The starting design was a 120-residue nanobody (VHH), set against a helical face and a neighboring strand of a ParE-like toxin domain protein from a type II toxin-antitoxin system of Halanaerobiales. All structures were computer models, and all effects on binding were predicted from them rather than measured.

Target sequence: MSDYSIEIIHLIKNDLKKLKHQKEDAINQIISLENNPVKKSKSLSGILKGLRSFQFTLADGQYRAIFKILEDNKVYLLIIIGSRQNIYLEAKRRVKSLKKQVLI

Starting binder: EVQLVESGGGLVQPGGSLTLSCAASGSISSSSIRAWYRQAPGKKRELVAGITRFGTVHYMDSVKGRFTISRDNAKNSVYLQMNSLRAEDTAVYYCAAYNLGAPYLKPGYWGQGTLVTVSS

Here is the predicted structure of the unmutated complex.
Amino acid sequence: MSDYSIEIIHLIKNDLKKLKHQKEDAINQIISLENNPVKKSKSLSGILKGLRSFQFTLADGQYRAIFKILEDNKVYLLIIIGSRQNIYLEAKRRVKSLKKQVLI
Amino acid sequence: EVQLVESGGGLVQPGGSLTLSCAASGSISSSSIRAWYRQAPGKKRELVAGITRFGTVHYMDSVKGRFTISRDNAKNSVYLQMNSLRAEDTAVYYCAAYNLGAPYLKPGYWGQGTLVTVSS
Repeated sequence: MSDYSIEIIHLIKNDLKKLKHQKEDAINQIISLENNPVKKSKSLSGILKGLRSFQFTLADGQYRAIFKILEDNKVYLLIIIGSRQNIYLEAKRRVKSLKKQVLI
Repeated sequence: EVQLVESGGGLVQPGGSLTLSCAASGSISSSSIRAWYRQAPGKKRELVAGITRFGTVHYMDSVKGRFTISRDNAKNSVYLQMNSLRAEDTAVYYCAAYNLGAPYLKPGYWGQGTLVTVSS
């Protein structure tokens, strides 16, 4: 039973915009995280420890939605959506910014 | 002004079937994702199924193989065929539409809900 709702940071709109005509398919798969987000994702390690990754496939390849579960508000905060390549560096930058703003 | 109106709920025995309908009135973009949510007594609302304008679908695990979401864009309508119903499917079912003009992953529109009761 899902107790969590999706929240996003502002930069997610840019991530979705890059998906162009695939945006609807991506959104439809990502909203499924409202159902059992922990079961559907994997814990990340290293520089992204404390975050989780949801893997999904679009017509042109493999994608990830990286998020953090915020237990206080029963939400999962989407931090980045993108293809596998180079997602770690940008996720690290976004996480640092969010911590500086005391948002995670 | 967009309104979503559900119909088709009722009382059904375990193993039975129901079809829920959701009609949209007013203007709604054909590019919107449509979805069904449900809320059982004392529980939080959960996503049941979603469908894109191109017919790509997603289902929660517990309903896969039993429920089918579909849409008729000419009628601005979305349907949920529910087969092999179980007591745990008892809930108020809500239809929802996402506003894809904004990059927000939340429904922009909700219906008022239709009750499905699965009981002997």

Residues were numbered sequentially along each chain, without an antibody numbering scheme. On the target's helix, binder I33 in CDR1 lay against E24, I27 and N28, while T52, R53, T56 and H58 in CDR2 covered the polar residues E24, D25, N28 and S32. The binder's framework L47 and CDR3 Y98 both rested on target I31, and framework Y37 hydrogen-bonded to target E34. CDR3 also reached the target's strand, where Y104, L105 and K106 met I8, I6 and E7, respectively.

Each variant was made from the best design so far, the incumbent, and compared with it.

## Variant 1: I51D and L105N

The I51D/L105N variant was predicted to bind far less strongly than the starting design, which remained the incumbent. Binder L105 had nestled among target I6, I27 and L78, whereas I51 in CDR2 had only grazed target N28. The variant could not be placed reliably, so its contacts were unknown. A polar asparagine may have suited that hydrophobic patch poorly, or the charged aspartate may have disturbed CDR2.

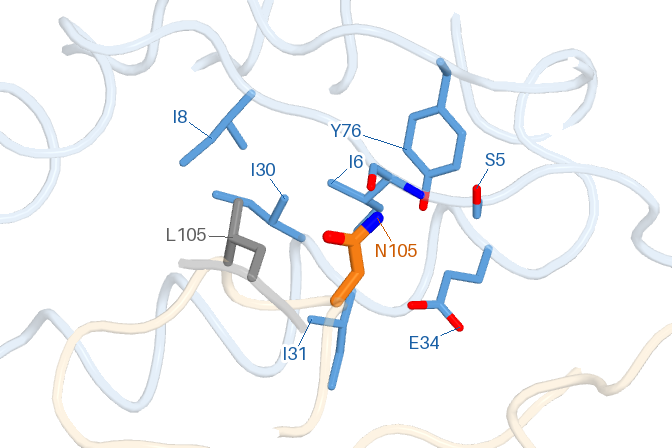
L105N laid onto the earlier design's pose near target I6, I8, I30 and I31, with the old side chain gray, the new one orange and target residues blue. Each close-up shows one of several predicted models, with close polar atoms joined by dashes; some don't hold up in repeat predictions, and the text doesn't count them.

## Variant 2: H58N

For the binder carrying H58N, predicted association was favored over that of the incumbent. The CDR2 histidine had leaned on target S32, whereas asparagine hydrogen-bonded to both the backbone and the side chain of target N28. Its compact amide, able to donate and accept hydrogen bonds, probably fitted this polar part of the helix better. H58N was carried forward.

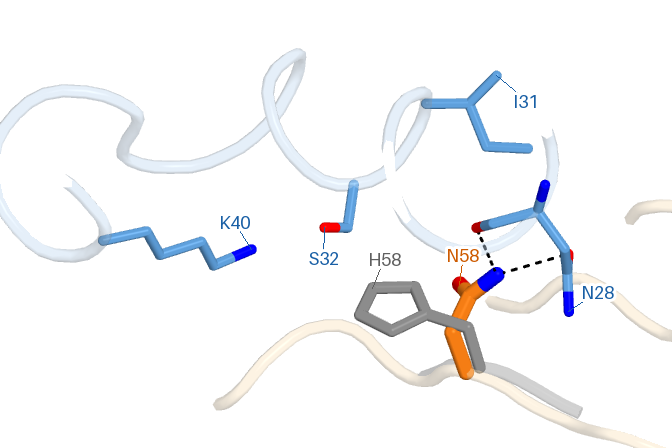
H58N beside target N28, I31, S32 and K40.

## Variant 3: I51T and T52N

With I51T and T52N, predicted binding was greatly diminished. In CDR2, T52 had sat against target E24 and N28, while I51 had hardly reached N28. No dependable pose emerged for the variant. Losing threonine's close fit on the helix was a plausible cause, but it could not be separated from the effect of I51T.

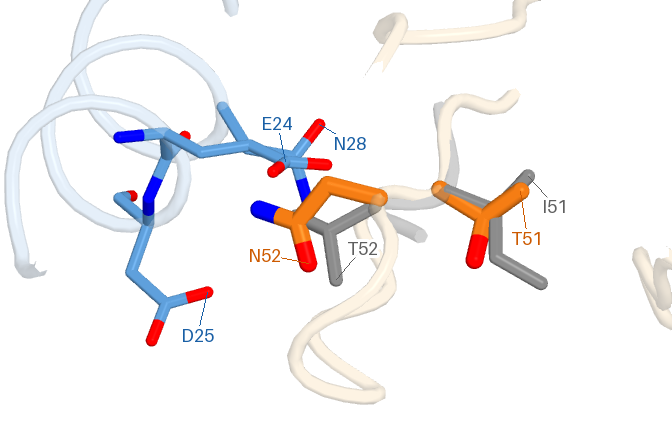
T52N and I51T laid onto the earlier design's pose, with target E24, D25 and N28.

## Variant 4: Y98I and Y104I

For the Y98I/Y104I variant, the computed strength of binding shrank. Isoleucine at binder position 98 still touched target I31. At position 104, however, tyrosine had spanned target I8, K13 and L16, and isoleucine merely brushed I8. The shorter side chain apparently could not cover the same surface, although either CDR3 mutation could have contributed to the decline.

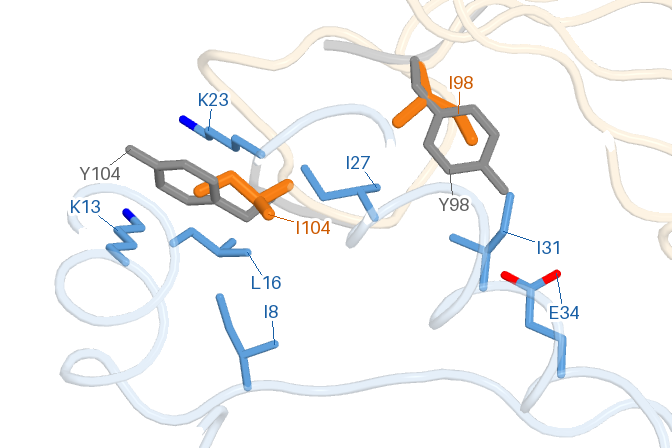
Y104I and Y98I with target I8, K13, L16, I31 and E34.

## Variant 5: G50L and V57Y

The G50L/V57Y variant was expected to bind less strongly than the incumbent. Both CDR2 positions had only skimmed target N28. Y57 did no more than that, but L50 pressed against target N28 and I31. Elsewhere, binder L47 gained contact with target E34, and binder D61 lost a salt bridge to target K39. The extra bulk may have shifted how the binder sat, offsetting the new packing.

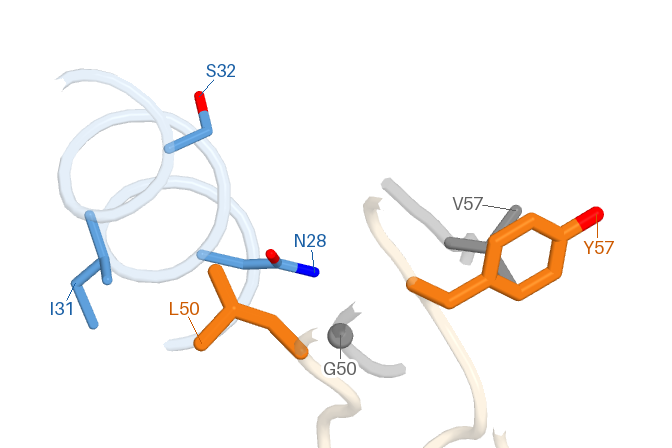
G50L and V57Y near target N28, I31 and S32.

## Variant 6: S32D and Y98I

For the binder carrying S32D and Y98I, modelled association was disfavored relative to the incumbent. Binder S32 in CDR1 had touched and hydrogen-bonded to target E24, whereas aspartate held no lasting contact, plausibly because the two carboxylates repelled each other. Binder I98 again kept the contact with target I31, but losing the tyrosine may also have had a cost.

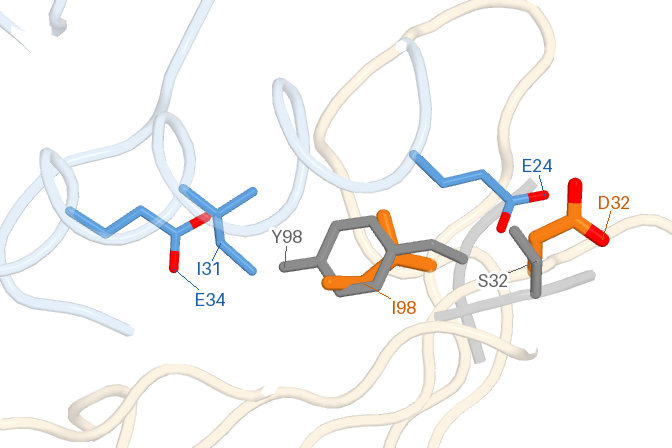
Y98I and S32D with target E24, I31 and E34.

## Variant 7: Y104R and K106G

In the Y104R/K106G mutant, predicted binding was diminished. Arginine lay against target E7, giving up the tyrosine's contacts with I8, K13 and L16, and glycine removed the lysine's salt bridge to E7. Binder L105 gained a backbone hydrogen bond with target I6, but binder D61 and L100 lost contacts with target K39 and E24, respectively. These losses seemed to outweigh the gains.

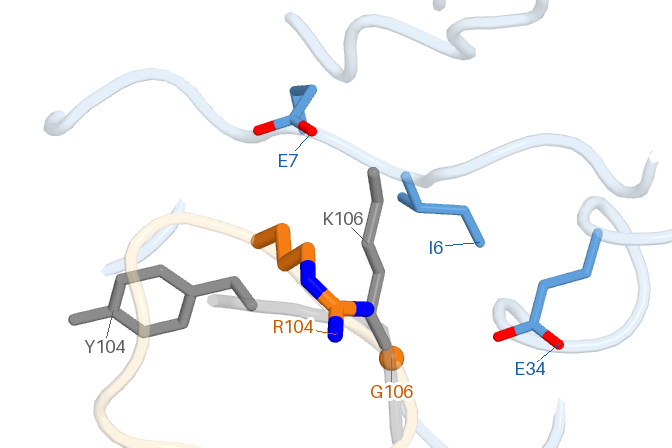
Y104R and K106G near target I6, E7 and E34, with the old binder laid onto the new pose.

## Variant 8: I33L and Y98V

With I33L and Y98V, the predicted strength of binding fell sharply. Binder I33 had fitted against target E24, I27 and N28, and Y98 against I31. The variant had no trustworthy pose to inspect. Both replacements were hydrophobic, which suggested that side-chain shape or size mattered at one or both of these helix contacts.

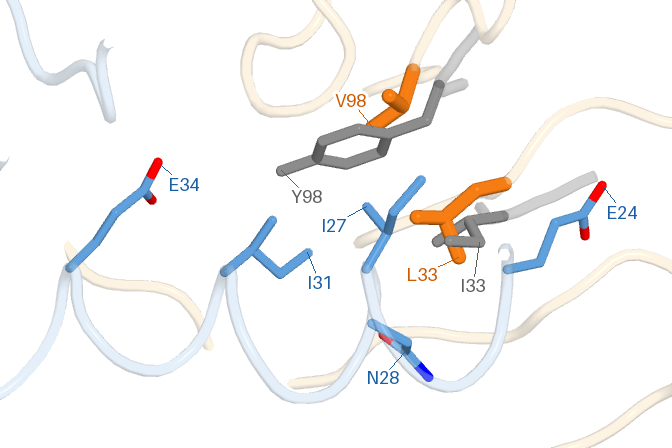
I33L and Y98V with target E24, I27, N28, I31 and E34.

## Variant 9: R53S and K106R

The R53S/K106R variant was predicted to bind more strongly than the incumbent. In CDR2, serine kept the backbone hydrogen bond to target E24 and replaced arginine's packing and salt bridge with a side-chain hydrogen bond. In CDR3, R106 scarcely reached target E7, with which lysine had paired. Exposed salt bridges often contribute little because water competes for the charges, and a short serine may have been cheaper to hold in place. Neither mutation was tested alone, and both were carried forward.

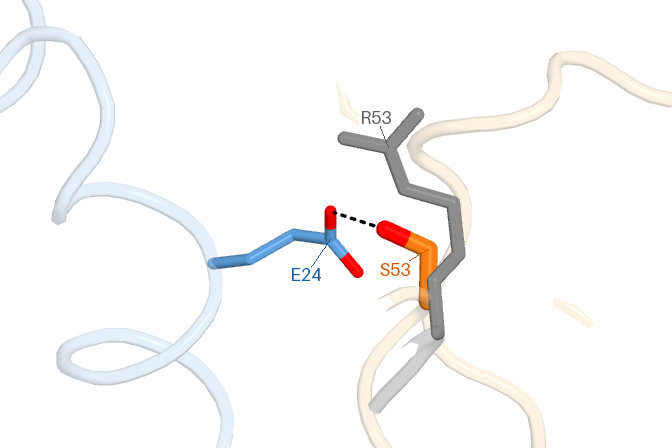
R53S beside target E24.

## Variant 10: G101S

For the binder carrying G101S, computed association was about on par with that of the incumbent. Neither glycine nor serine at this CDR3 position engaged the target consistently, which probably explained the tolerance. Binder Y37 gained packing against target E34, while binder L100 lost its backbone hydrogen bond to target K23. The mutation was not kept.

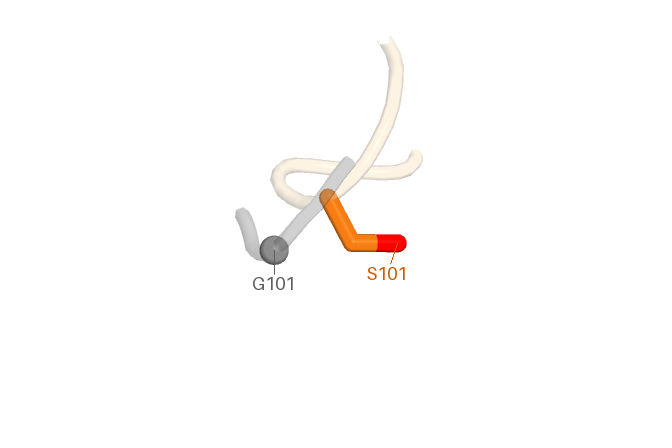
G101S, with no target residue near enough to be drawn.

## Variant 11: V57T and Y98T

With V57T and Y98T, predicted binding was severely diminished. Binder V57 had made only glancing contact with target N28, whereas Y98 had covered target I31. The variant's placement was too uncertain to assign contacts. Every replacement of Y98 had been smaller and had accompanied a decline, suggesting that the aromatic side chain mattered, though a second mutation was always present.

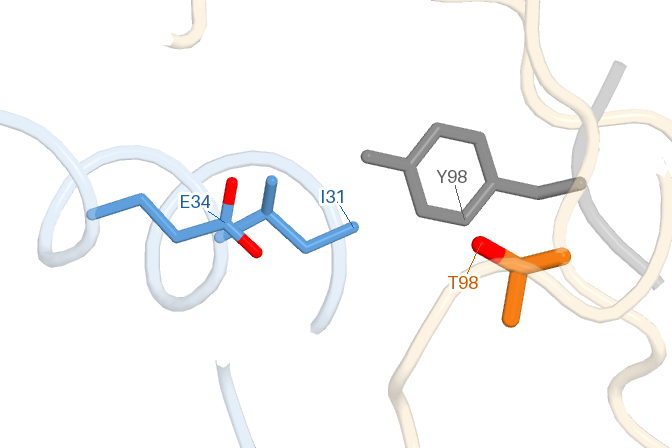
Y98T near target I31 and E34.

## Variant 12: P103N and L105I

For the P103N/L105I variant, the predicted strength of binding grew. In CDR3, proline had made no stable contact, but N103 hydrogen-bonded to target K13. L105 had rested on target I6 and I27, while I105 lay on I6 and I8 and formed a backbone-to-backbone hydrogen bond with I6. Beta-branched isoleucine favors an extended backbone, which may have helped the loop pair with the target's strand, as may the removal of proline.

Elsewhere, binder Y37, G50 and D61 gained contacts with target E34, N28 and K40, respectively. Binder L100 lost its bond to target K23, and Y104 its packing on target I8 and K13. Both mutations entered the incumbent, with their separate contributions unresolved.

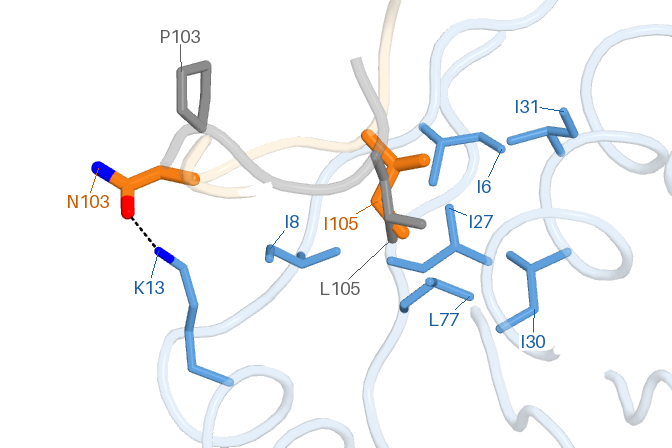
L105I and P103N with target I6, I8, K13 and I27.

## Variant 13: Y104R

The Y104R variant was computed to bind less strongly than the incumbent. By now the tyrosine only grazed target I6, E7 and I8, whereas arginine lay against E7 and formed a salt bridge with it. Framework K44 also moved from target D3 to Y4. These contacts did not explain the decline, but they showed that an added charge pair need not improve a design.

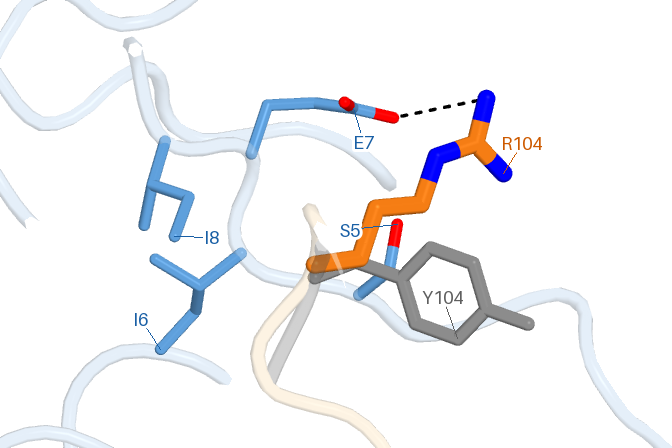
Y104R beside target S5, I6, E7 and I8.

## Variant 14: G101S and Y104R

For the binder carrying G101S and Y104R, predicted association was disfavored relative to the incumbent. Binder G101 now had a backbone hydrogen bond to target K13, which serine reduced to a faint touch. R104 again paired with target E7, but also approached the like charge of target K74. Y104R alone had been unfavorable, so the serine's share was unclear.

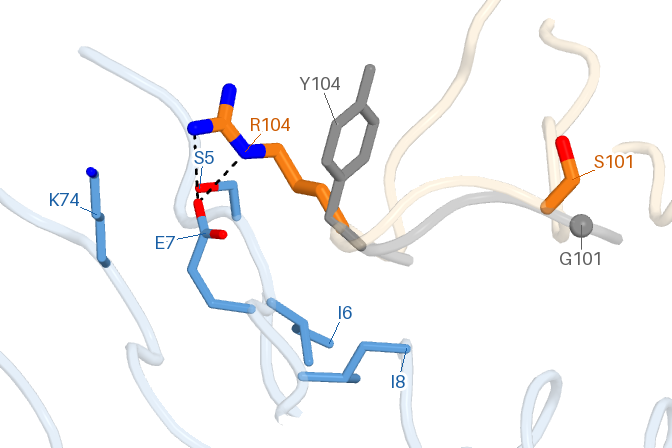
Y104R and G101S with target S5, I6, E7, I8 and K74.

## Variant 15: G50H and T52Y

In the G50H/T52Y mutant, expected binding was greatly diminished. The backbone of binder G50 had hydrogen-bonded to target N28, and T52 had fitted against E24 and N28. No reliable arrangement of the complex was found. Two bulky rings probably left too little room for CDR2 to approach the helix.

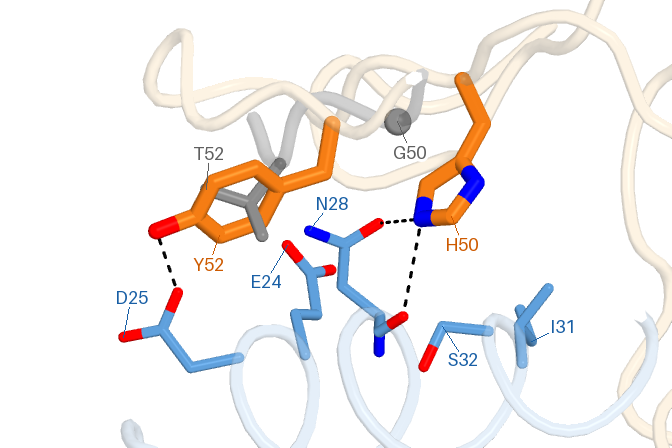
T52Y and G50H with target E24, D25, N28, I31 and S32.

## Variant 16: N58V and I105W

With N58V and I105W, the modelled strength of binding shrank. Valine touched target N28 but could not keep asparagine's hydrogen bond to its backbone. Tryptophan reached beyond target I6 and I8 to L16, I27, I30 and L78, yet lost the backbone pairing with I6. Binder Y37, T56 and D61 also lost interactions with target E34, N28 and K40, respectively. Broader hydrophobic contact apparently did not repay these losses.

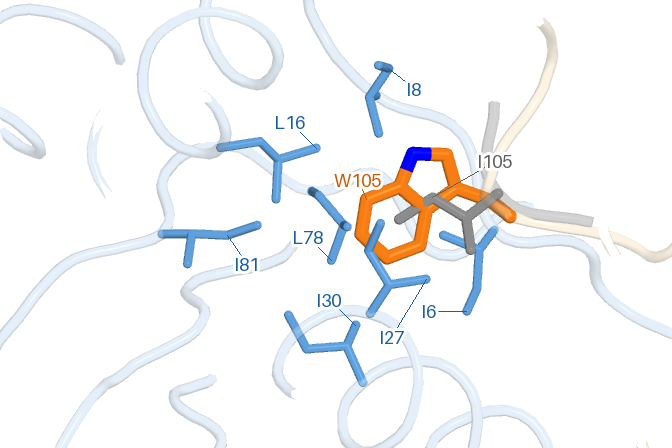
I105W among target I6, I8, L16, I27, I30, L78 and I81.

## The final design

The best design overall was variant 12, which carried H58N, R53S, K106R, P103N and L105I. It was predicted to bind far better than the starting design, and its interface was modelled with confidence.

Final binder: EVQLVESGGGLVQPGGSLTLSCAASGSISSSSIRAWYRQAPGKKRELVAGITSFGTVNYMDSVKGRFTISRDNAKNSVYLQMNSLRAEDTAVYYCAAYNLGANYIRPGYWGQGTLVTVSS

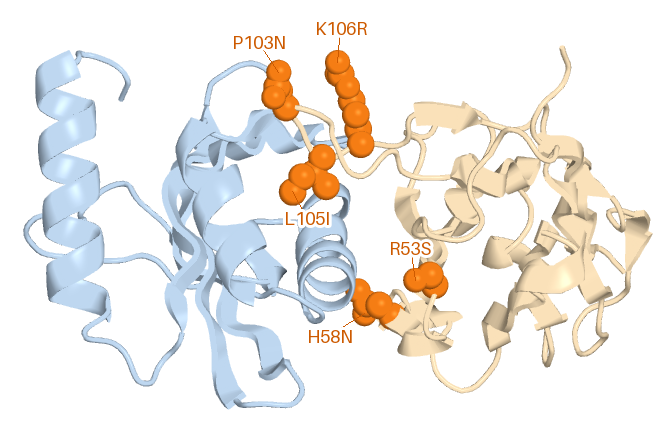
The whole final complex, with the target pale blue, the binder pale orange and the side chains that differ from the start as orange spheres.

On the target's helix, the predictions favored compact polar side chains in CDR2: serine at 53 bonding to E24, asparagine at 58 bonding to N28, and threonines at 52 and 56 alongside, with glycine leaving room at 50. Of the retained mutations, only H58N was shown to help on its own. Binder I33, L47 and the aromatic Y98 supplied packing around target I27 and I31, while Y37 and Y98 hydrogen-bonded to target E34 and D61 paired with target K40. At the strand, the favored design had a branched hydrophobic residue at 105 against target I6 and I8, with a nearby amide at 103 reaching target K13 and tyrosine kept at 104.

The predictions disfavored arginine at binder position 104. On the less certain evidence of paired mutations, they also argued against bulk at 50 and 52, smaller side chains at 98, an acid facing target E24, and a polar or very large residue at 105. Overall, they favored close fit and well-placed hydrogen bonds over extra bulk or additional salt bridges.